A tryptophan on a helix, with valines to one side and a glutamate one turn along, is the landmark of this binding site. It belongs to the target, a DUF3562 domain-containing protein from Mycobacteriaceae, and the binder is an antibody Fv.

Target sequence: MNDSTTGRGVGATERRLIEQLVDRLVDRFPGLDPVTVRWVVGEIHARYDGRPVREYIPLFVERHAFAELERLSATAETRAATA

Starting design: VH: QVHLVQSGSELKKPGASVKVSCKASGYTSTDYVIKWVRQAPGQGLEWMGWIYVKNGKPAYAQGFTGRFVFSLDTSVDTAFLEISSLKTEDTGIYYCATDDSENLYSGYFLPAEMGVWGRGTLVTVSS VL: QSVLTQPPSASGTPGQSVNISCSGSSSNIGRYPVYWYQQLPGTAPKLLIYRNNKRPSGVPDRFSGSKSDTSASLAISGLRSEDEADYYCATAASDLSHVLFGGGTKLTVL

Structure prediction before any mutation:
Amino acid sequence: MNDSTTGRGVGATERRLIEQLVDRLVDRFPGLDPVTVRWVVGEIHARYDGRPVREYIPLFVERHAFAELERLSATAETRAATA
Amino acid sequence: QVHLVQSGSELKKPGASVKVSCKASGYTSTDYVIKWVRQAPGQGLEWMGWIYVKNGKPAYAQGFTGRFVFSLDTSVDTAFLEISSLKTEDTGIYYCATDDSENLYSGYFLPAEMGVWGRGTLVTVSS
Amino acid sequence: QSVLTQPPSASGTPGQSVNISCSGSSSNIGRYPVYWYQQLPGTAPKLLIYRNNKRPSGVPDRFSGSKSDTSASLAISGLRSEDEADYYCATAASDLSHVLFGGGTKLTVL
Repeated sequence: MNDSTTGRGVGATERRLIEQLVDRLVDRFPGLDPVTVRWVVGEIHARYDGRPVREYIPLFVERHAFAELERLSATAETRAATA
Repeated sequence: QVHLVQSGSELKKPGASVKVSCKASGYTSTDYVIKWVRQAPGQGLEWMGWIYVKNGKPAYAQGFTGRFVFSLDTSVDTAFLEISSLKTEDTGIYYCATDDSENLYSGYFLPAEMGVWGRGTLVTVSS
Repeated sequence: QSVLTQPPSASGTPGQSVNISCSGSSSNIGRYPVYWYQQLPGTAPKLLIYRNNKRPSGVPDRFSGSKSDTSASLAISGLRSEDEADYYCATAASDLSHVLFGGGTKLTVL
């Protein structure tokens, strides 16, 4: 099926892949609020705004988001352990 | 396309409760957040927190973890803010806001991006 | 709750330019996009600038935004009387748990 892309925005296929990524990361990081996970993914995804070649953007977003969520998860665990 | 419609102004006495509504229209999924912002008379914007429509789970800023409750009725796409044991300092305008998942690049799901705002609900608490 | 720092007021004459500053830290403004909201008297806030320097449809190009590692600036050129409003900056807190607002700047056009 053709993926419709505006000229400046995120196409439907890319949006769906990012939404699926968020769902997977929420499951992977159950100690983090799902909204926080959604916002980490969004922050990283927005760095690619305006890029002309977008095929691999969901993969790059996943890699960077995973690293950031590991950092936030470790901080939350340290905070809970010292409380 | 996405619209937030808030309930009308409220006049209350100290000790009463109030429930402000925020009806969302134009969304095709529940994967969005309703954000709440307060503005006391003559004051700036103050972050209160949010509620995630998909799971109904609220999060509150410090200072709003007691008498303030965010809730949902997803059957009518409406978020609510309830304030109990009202105090005169609760007087202000209460806004709901959300990111625009359709057109203002809200597909990036950014925390401080509030492309759509309700008109606000004035709550006046006076004896 | 952490607050971004803005001057409480700013002023200019029609046709001039004004800058409104927003001071934060490398952990918030330095990491996350900055947003500007315009609040005309008696109305809800409106998104004026998003992701540091982008304008929503309908916002004139005389409004522009910029940032450094610890601060952001809203520039308004060709001031008009209709620009008289309160202006708020916003960004995410460092842990992405909440949103930070500036205290607001009342712009007067003389």

Every structure here, and every gain, loss or lack of effect, is computed rather than measured. Numbering runs sequentially along each chain and follows no antibody scheme. Binder residues are labelled heavy-chain or light-chain, and all others, such as that tryptophan, Trp39, are the target's. Each variant is built on and compared with the baseline, the best design so far.

The first variant changes heavy-chain Val33 to Phe in CDR-H1, where the valine rests against target Val35. Predicted binding is unchanged, and the baseline stays. The ring reaches Arg38 and Trp39 as well as Val35, but the pose shifts and light-chain Pro33 leaves Glu43. The added packing may be offset by the rearrangement needed to fit it.

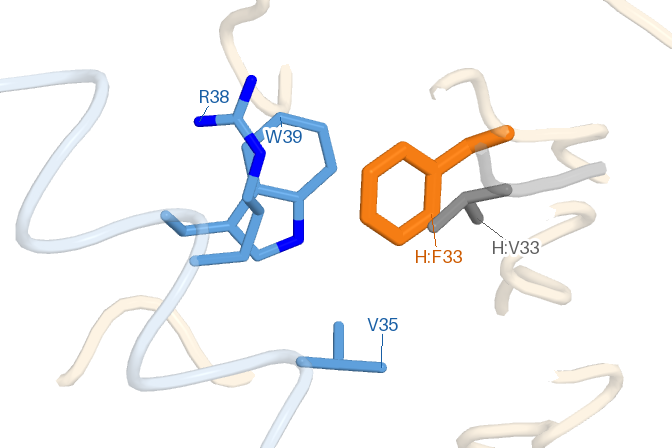
Heavy-chain Val33 to Phe, with the old side chain gray, the new one orange, and target Val35, Arg38 and Trp39 blue. Throughout, dashed lines are the polar contacts of just the one model drawn; the text counts only contacts that most of the models share.

Heavy-chain Ala59, in CDR-H2, has no consistent target contact and is changed to Asp. Predicted affinity is lower. The aspartate finds no partner either, and the binder moves, gaining CDR-H3 contacts while losing others, including that of heavy-chain Val33 with Val35. Repulsion from nearby target Asp33 is a possible cause, though no direct contact shows it.

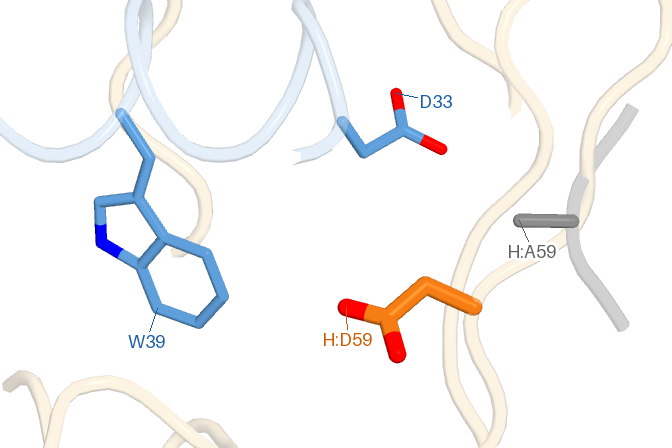
Heavy-chain Ala59 to Asp, with target Asp33 and Trp39.

In CDR-L3, light-chain Asp95 to Val replaces an acid that only grazes Thr36 and Leu72. The variant comes out behind in the prediction. The pose shifts and the valine merely brushes Trp39, so the new hydrophobic surface seems to earn little burial. Contacts this faint do not settle the cause.

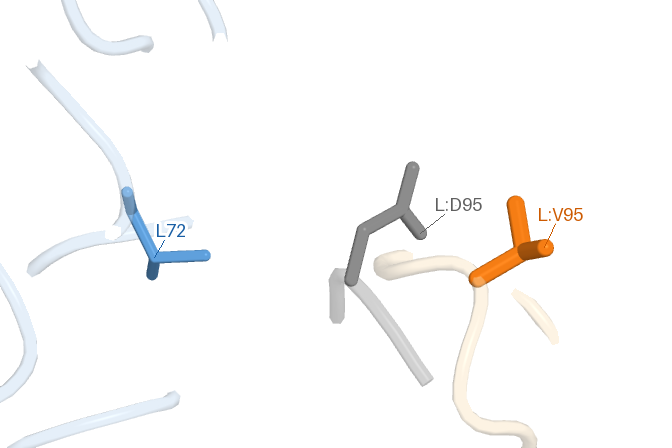
Light-chain Asp95 to Val, with target Leu72.

Light-chain Tyr32, whose ring lies against Glu43 from CDR-L1, is changed to Met. This is predicted to impair binding. Methionine keeps only a marginal contact with the glutamate, suggesting that a flexible chain covers this polar spot less well than a flat ring bearing a hydroxyl.

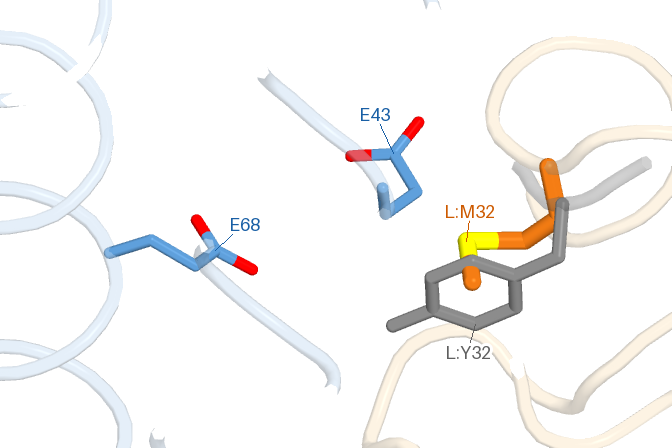
Light-chain Tyr32 to Met, with target Glu43 and Glu68.

The next variant combines heavy-chain Asn55 to Thr, heavy-chain Leu110 to Tyr and light-chain Leu96 to Ala. The CDR-H2 asparagine skims Pro34, the CDR-H3 leucine covers Gly42 and Glu43, and the CDR-L3 leucine sits against Trp39 and Val40. Predicted binding is reduced. The binder cannot be placed reliably, so there are no new contacts to read. Lost packing at Trp39 and crowding over Gly42 are both plausible, but the three effects cannot be separated.

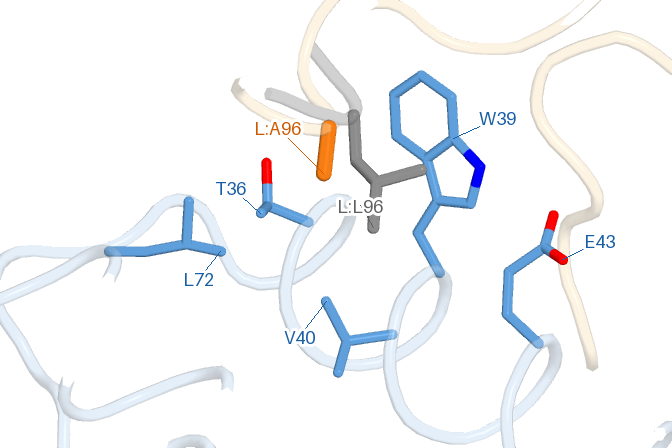
Light-chain Leu96 to Ala, with target Thr36, Trp39, Val40, Glu43 and Leu72.

Heavy-chain Ser101 to Ala removes a hydroxyl from a CDR-H3 residue with no lasting hold on the target. Predicted affinity is about the same, and the serine stays. The alanine is equally unengaged. Elsewhere, heavy-chain Ser106 meets Arg15 and the salt bridge from light-chain Arg31 to Glu68 disappears, which suggests that this bridge is dispensable.

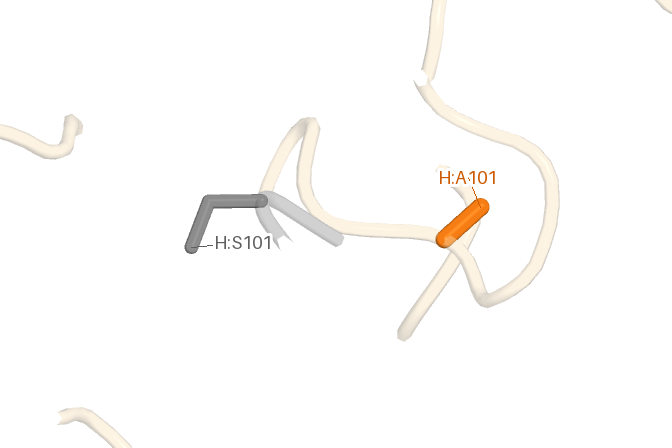
Heavy-chain Ser101 to Ala, with the old binder overlaid on the new pose and no target residue near enough to draw.

Light-chain Leu96, the CDR-L3 contact for Trp39 and Val40, is changed to Ser. The result is a large predicted loss, with no dependable pose. A small polar side chain probably cannot cover the hydrophobic patch formed by the indole and the neighbouring valine.

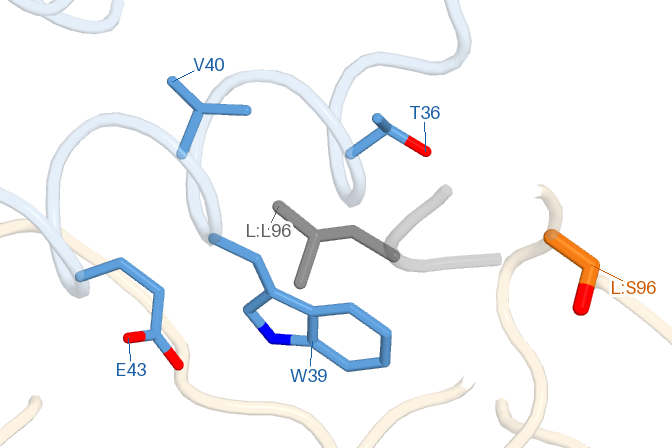
Light-chain Leu96 to Ser, overlaid on the earlier pose, with target Thr36, Trp39, Val40 and Glu43.

In CDR-H2, heavy-chain Lys57 to Tyr replaces a lysine in glancing contact with Asp33. The prediction puts the variant level with the baseline, and it is not kept. The tyrosine lies more fully against Asp33, but that packing may only make up for the loss of a weak charge attraction.

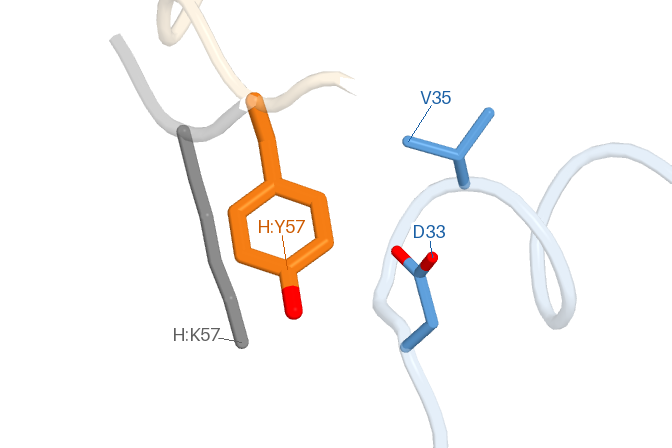
Heavy-chain Lys57 to Tyr, with target Asp33 and Val35.

Light-chain Leu96 to Asp puts a branched acid in place of the branched hydrocarbon touching Trp39 and Val40. Predicted affinity is much lower, and the complex has no trustworthy arrangement. Burying a carboxylate near Glu43 is likely to be costly. Since neutral serine also fares badly, however, the simplest shared explanation is the missing hydrophobic bulk.

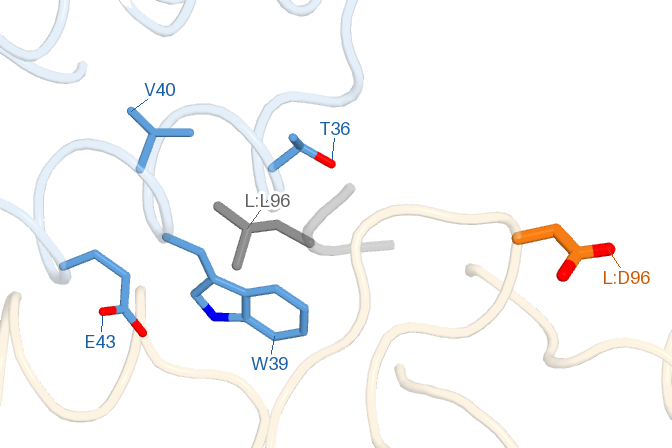
Light-chain Leu96 to Asp, overlaid on the earlier pose, with target Thr36, Trp39, Val40 and Glu43.

Heavy-chain Tyr52, which leans on Val35 from CDR-H2, is changed to Lys. This variant comes out far behind in the prediction, and its placement is uncertain. Lysine offers the valine no broad face and would bring a positive charge near Arg38, either of which could contribute.

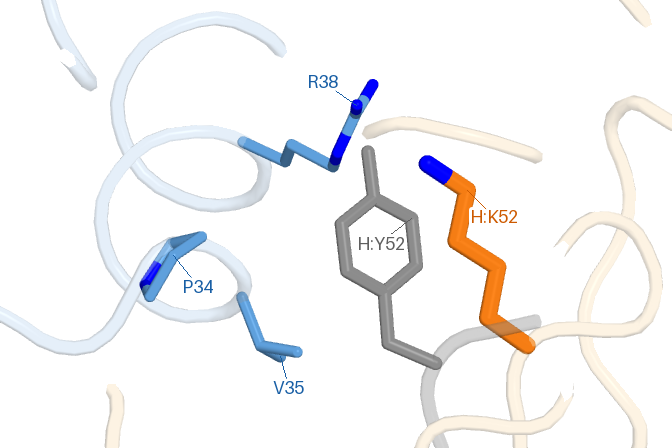
Heavy-chain Tyr52 to Lys, with target Pro34, Val35 and Arg38.

Heavy-chain Tyr108 to Gly removes a CDR-H3 side chain that only just reaches Asp49. Predicted binding is unchanged, and the baseline keeps its tyrosine. The pose shifts, and the glycine makes no regular contact. In this background the ring appears to contribute little despite its size.

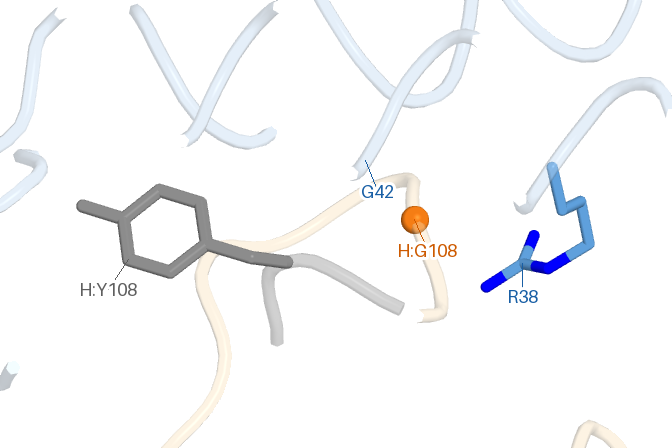
Heavy-chain Tyr108 to Gly, with the old binder overlaid on the new pose, beside target Arg38 and Gly42.

Further along CDR-H3, heavy-chain Pro111 to Phe replaces a residue nestled against Trp39 and Glu43. Predicted affinity is higher, and this becomes the baseline. The phenylalanine stays on Trp39, and the position gains a backbone hydrogen bond with Glu43. Heavy-chain Val33 switches from Val35 to Trp39, while light-chain Pro33 eases off Glu43. Replacing proline frees a backbone NH and relaxes the loop, which may matter as much as the aromatic ring.

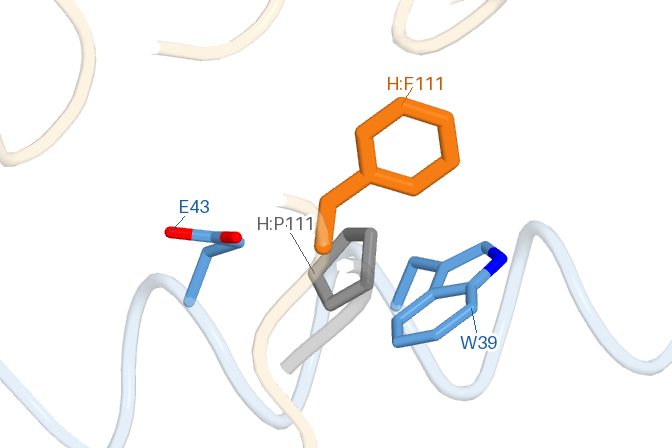
Heavy-chain Pro111 to Phe, with target Trp39 and Glu43.

Light-chain Pro33, in CDR-L1, now has only a faint contact with Glu43 and is changed to His. Predicted binding is improved, and the change joins the baseline. The histidine forms both side-chain and backbone hydrogen bonds with Glu43 and fits against Glu43, Ala46 and Arg47, although light-chain Leu96 slips off Val40. The likely benefit is that a residue unable to donate hydrogen bonds gives way to one that can both satisfy the carboxylate and cover the next helical turn.

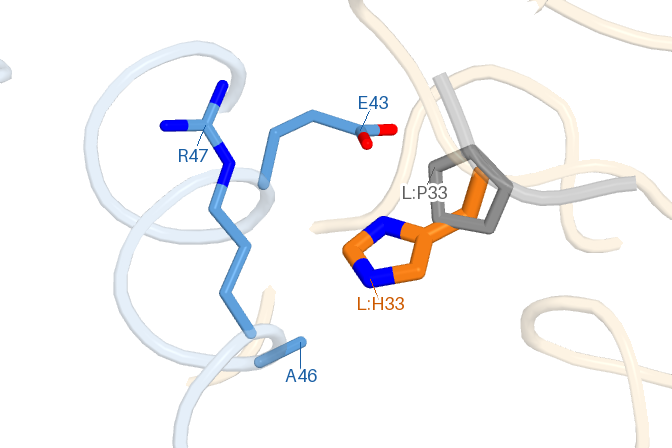
Light-chain Pro33 to His, with target Glu43, Ala46 and Arg47.

Light-chain Pro56 to Ile alters a CDR-L2 residue with no persistent target contact. There is neither a predicted gain nor a loss, so the proline stays. The isoleucine also remains out of contact, and a new touch between heavy-chain Trp50 and Trp39 brings no evident benefit. The position is probably too peripheral for this swap to matter.

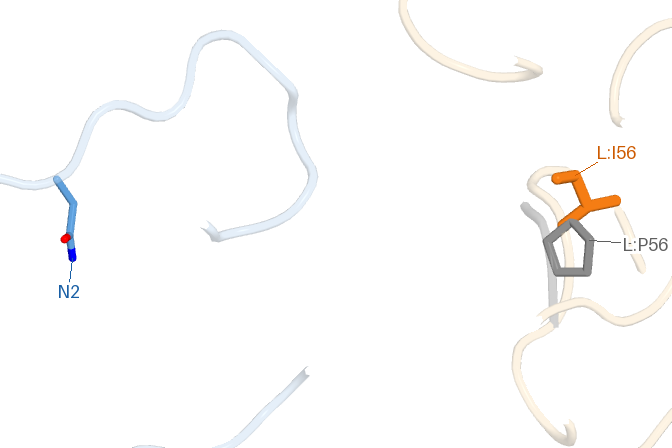
Light-chain Pro56 to Ile, with target Asn2.

Three CDR-H3 neighbours change together: heavy-chain Phe109 to Tyr, heavy-chain Leu110 to Ile and heavy-chain Phe111 back to Pro. In the baseline, the first touches Val35, Arg38 and Trp39, the second Glu43 and Ala46, and the third Trp39. The variant comes out ahead in the prediction, and all three changes are carried forward.

In the shifted pose, the tyrosine spans Val22, Arg38 and Gly42, the isoleucine covers Trp39, Gly42 and Glu43, and the proline holds on to Trp39. Heavy-chain Trp50 gains packing and a hydrogen bond with Asp33, heavy-chain Val33 returns from Trp39 to Val35, and heavy-chain Tyr108 leaves His45 and Ala46. The loop may fit better into the space that Gly42 leaves on the helix, though no single change can take the credit. The earlier advantage of phenylalanine at heavy-chain position 111 may depend on its neighbours.

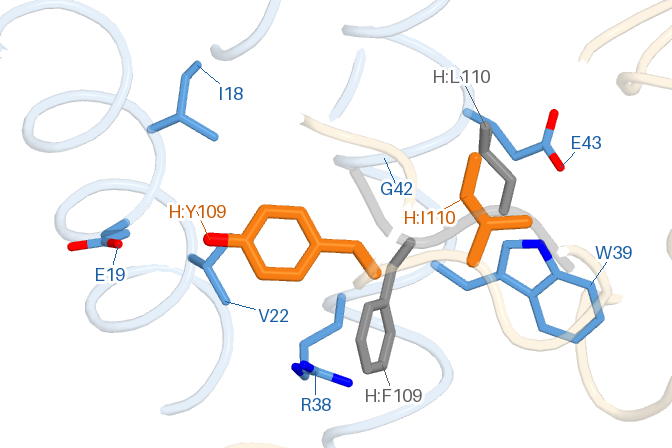
Heavy-chain Phe109 to Tyr and heavy-chain Leu110 to Ile, with target residues including Val22, Arg38, Trp39, Gly42 and Glu43.

Heavy-chain Val33 to Ile adds one carbon to the CDR-H1 residue resting on Val35. The outcome is a predicted loss. Isoleucine keeps that contact, but heavy-chain Trp50 loses its hold on Asp33, heavy-chain Tyr109 leaves Val22, and heavy-chain Lys54 comes close to the like-charged Arg38. Phenylalanine is tolerated here in the starting design, so size alone is an unlikely explanation. Isoleucine's shape may instead disturb its neighbours in this particular pose.

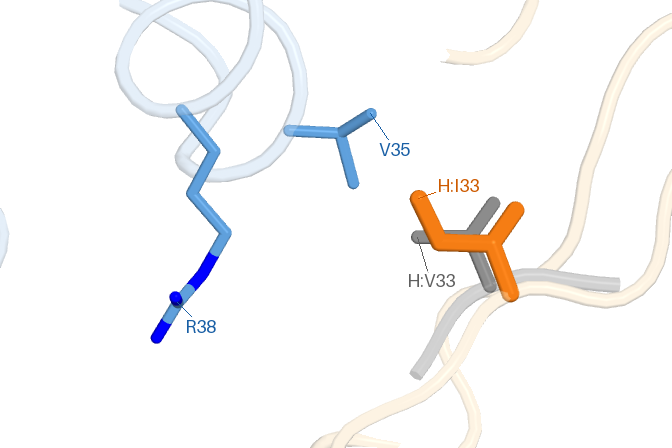
Heavy-chain Val33 to Ile, with target Val35 and Arg38.

Heavy-chain Tyr109, lying across Val22, Arg38 and Gly42, is changed to Gly. Predicted binding is reduced. Glycine only brushes Arg38 and Trp39, and the hydrogen bond from heavy-chain Trp50 to Asp33 goes. The ring probably provides direct packing and also helps to steady the rest of the interface.

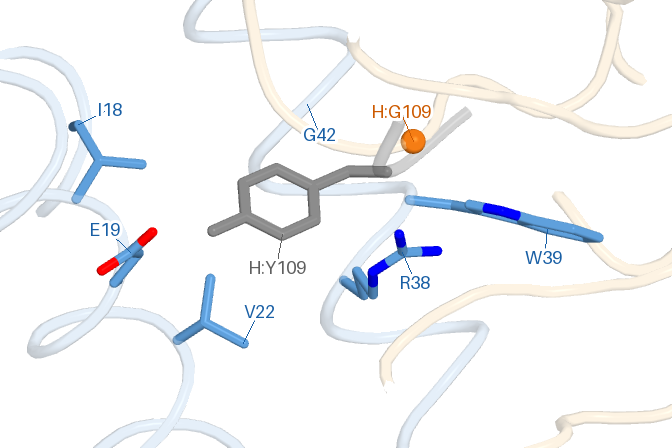
Heavy-chain Tyr109 to Gly, with target residues including Val22, Arg38, Trp39 and Gly42.

Another variant joins heavy-chain Tyr52 to Pro, heavy-chain Ala59 to Val and heavy-chain Tyr109 to Arg. Beforehand, the CDR-H2 tyrosine covers Pro34, Val35 and Arg38, the alanine grazes Asp33, and the CDR-H3 tyrosine spans Val22, Arg38 and Gly42. Predicted affinity is far lower. Proline and valine each contact only Val35, and the arginine only Arg38. Heavy-chain Val33 leaves Val35, heavy-chain Ile110 leaves Trp39, and heavy-chain Trp50 loses its hydrogen bond. Removing two rings around Arg38 while adding a like charge is a plausible cause, but each change's share is unknown.

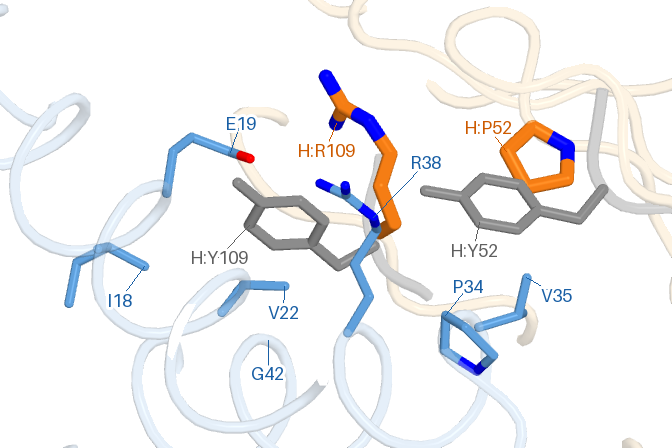
Heavy-chain Tyr109 to Arg and heavy-chain Tyr52 to Pro, with target residues including Val22, Pro34, Val35, Arg38 and Gly42.

The best design overall is the baseline set by the triple CDR-H3 change, and its predicted affinity is much higher than that of the start. It differs by light-chain Pro33 to His, heavy-chain Phe109 to Tyr and heavy-chain Leu110 to Ile, since heavy-chain position 111 has returned to proline.

Final design: VH: QVHLVQSGSELKKPGASVKVSCKASGYTSTDYVIKWVRQAPGQGLEWMGWIYVKNGKPAYAQGFTGRFVFSLDTSVDTAFLEISSLKTEDTGIYYCATDDSENLYSGYYIPAEMGVWGRGTLVTVSS VL: QSVLTQPPSASGTPGQSVNISCSGSSSNIGRYHVYWYQQLPGTAPKLLIYRNNKRPSGVPDRFSGSKSDTSASLAISGLRSEDEADYYCATAASDLSHVLFGGGTKLTVL

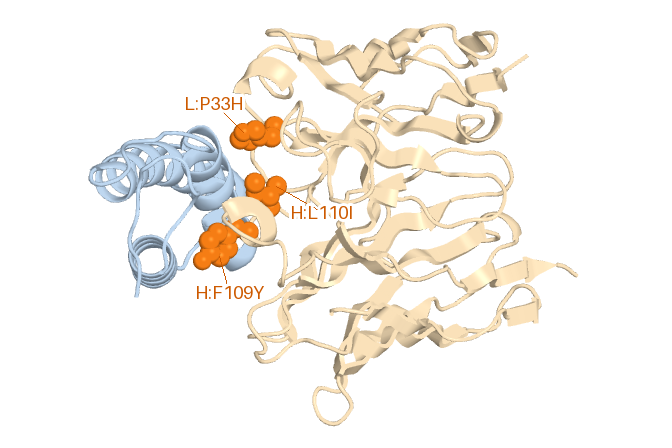
The whole final complex, with the target pale blue, the binder pale orange, and side chains that differ from the start as orange spheres.

The predictions favor a binder that surrounds target Trp39 with hydrophobic side chains. The clearest case is light-chain Leu96, joined in the final model by light-chain Ala92 and Val99 and by heavy-chain Trp50, Ile110 and Pro111. At Glu43 they favor hydrogen-bond donors and flat rings, with light-chain His33 supplying both and light-chain Tyr32 packing alongside. Around Arg38 they favor aromatic residues: heavy-chain Tyr52 toward Pro34 and Val35, and heavy-chain Tyr109 toward Val22 and Gly42. The Tyr-Ile-Pro stretch at heavy-chain positions 109 to 111 is supported as a set. Salt bridges from heavy-chain Asp31 to Arg38, light-chain Arg51 to Asp49 and light-chain Asp95 to Arg79 complete the modelled interface, though their individual worth is not established.

The predictions disfavor small polar or acidic residues at light-chain position 96, and the loss of the ring at light-chain position 32 or heavy-chain positions 52 and 109. They also argue against aspartate at heavy-chain position 59, valine at light-chain position 95 and, in the final pose, isoleucine at heavy-chain position 33. The predicted gains all come from refining how CDR-L1 and CDR-H3 meet the helix face around Trp39, Gly42 and Glu43.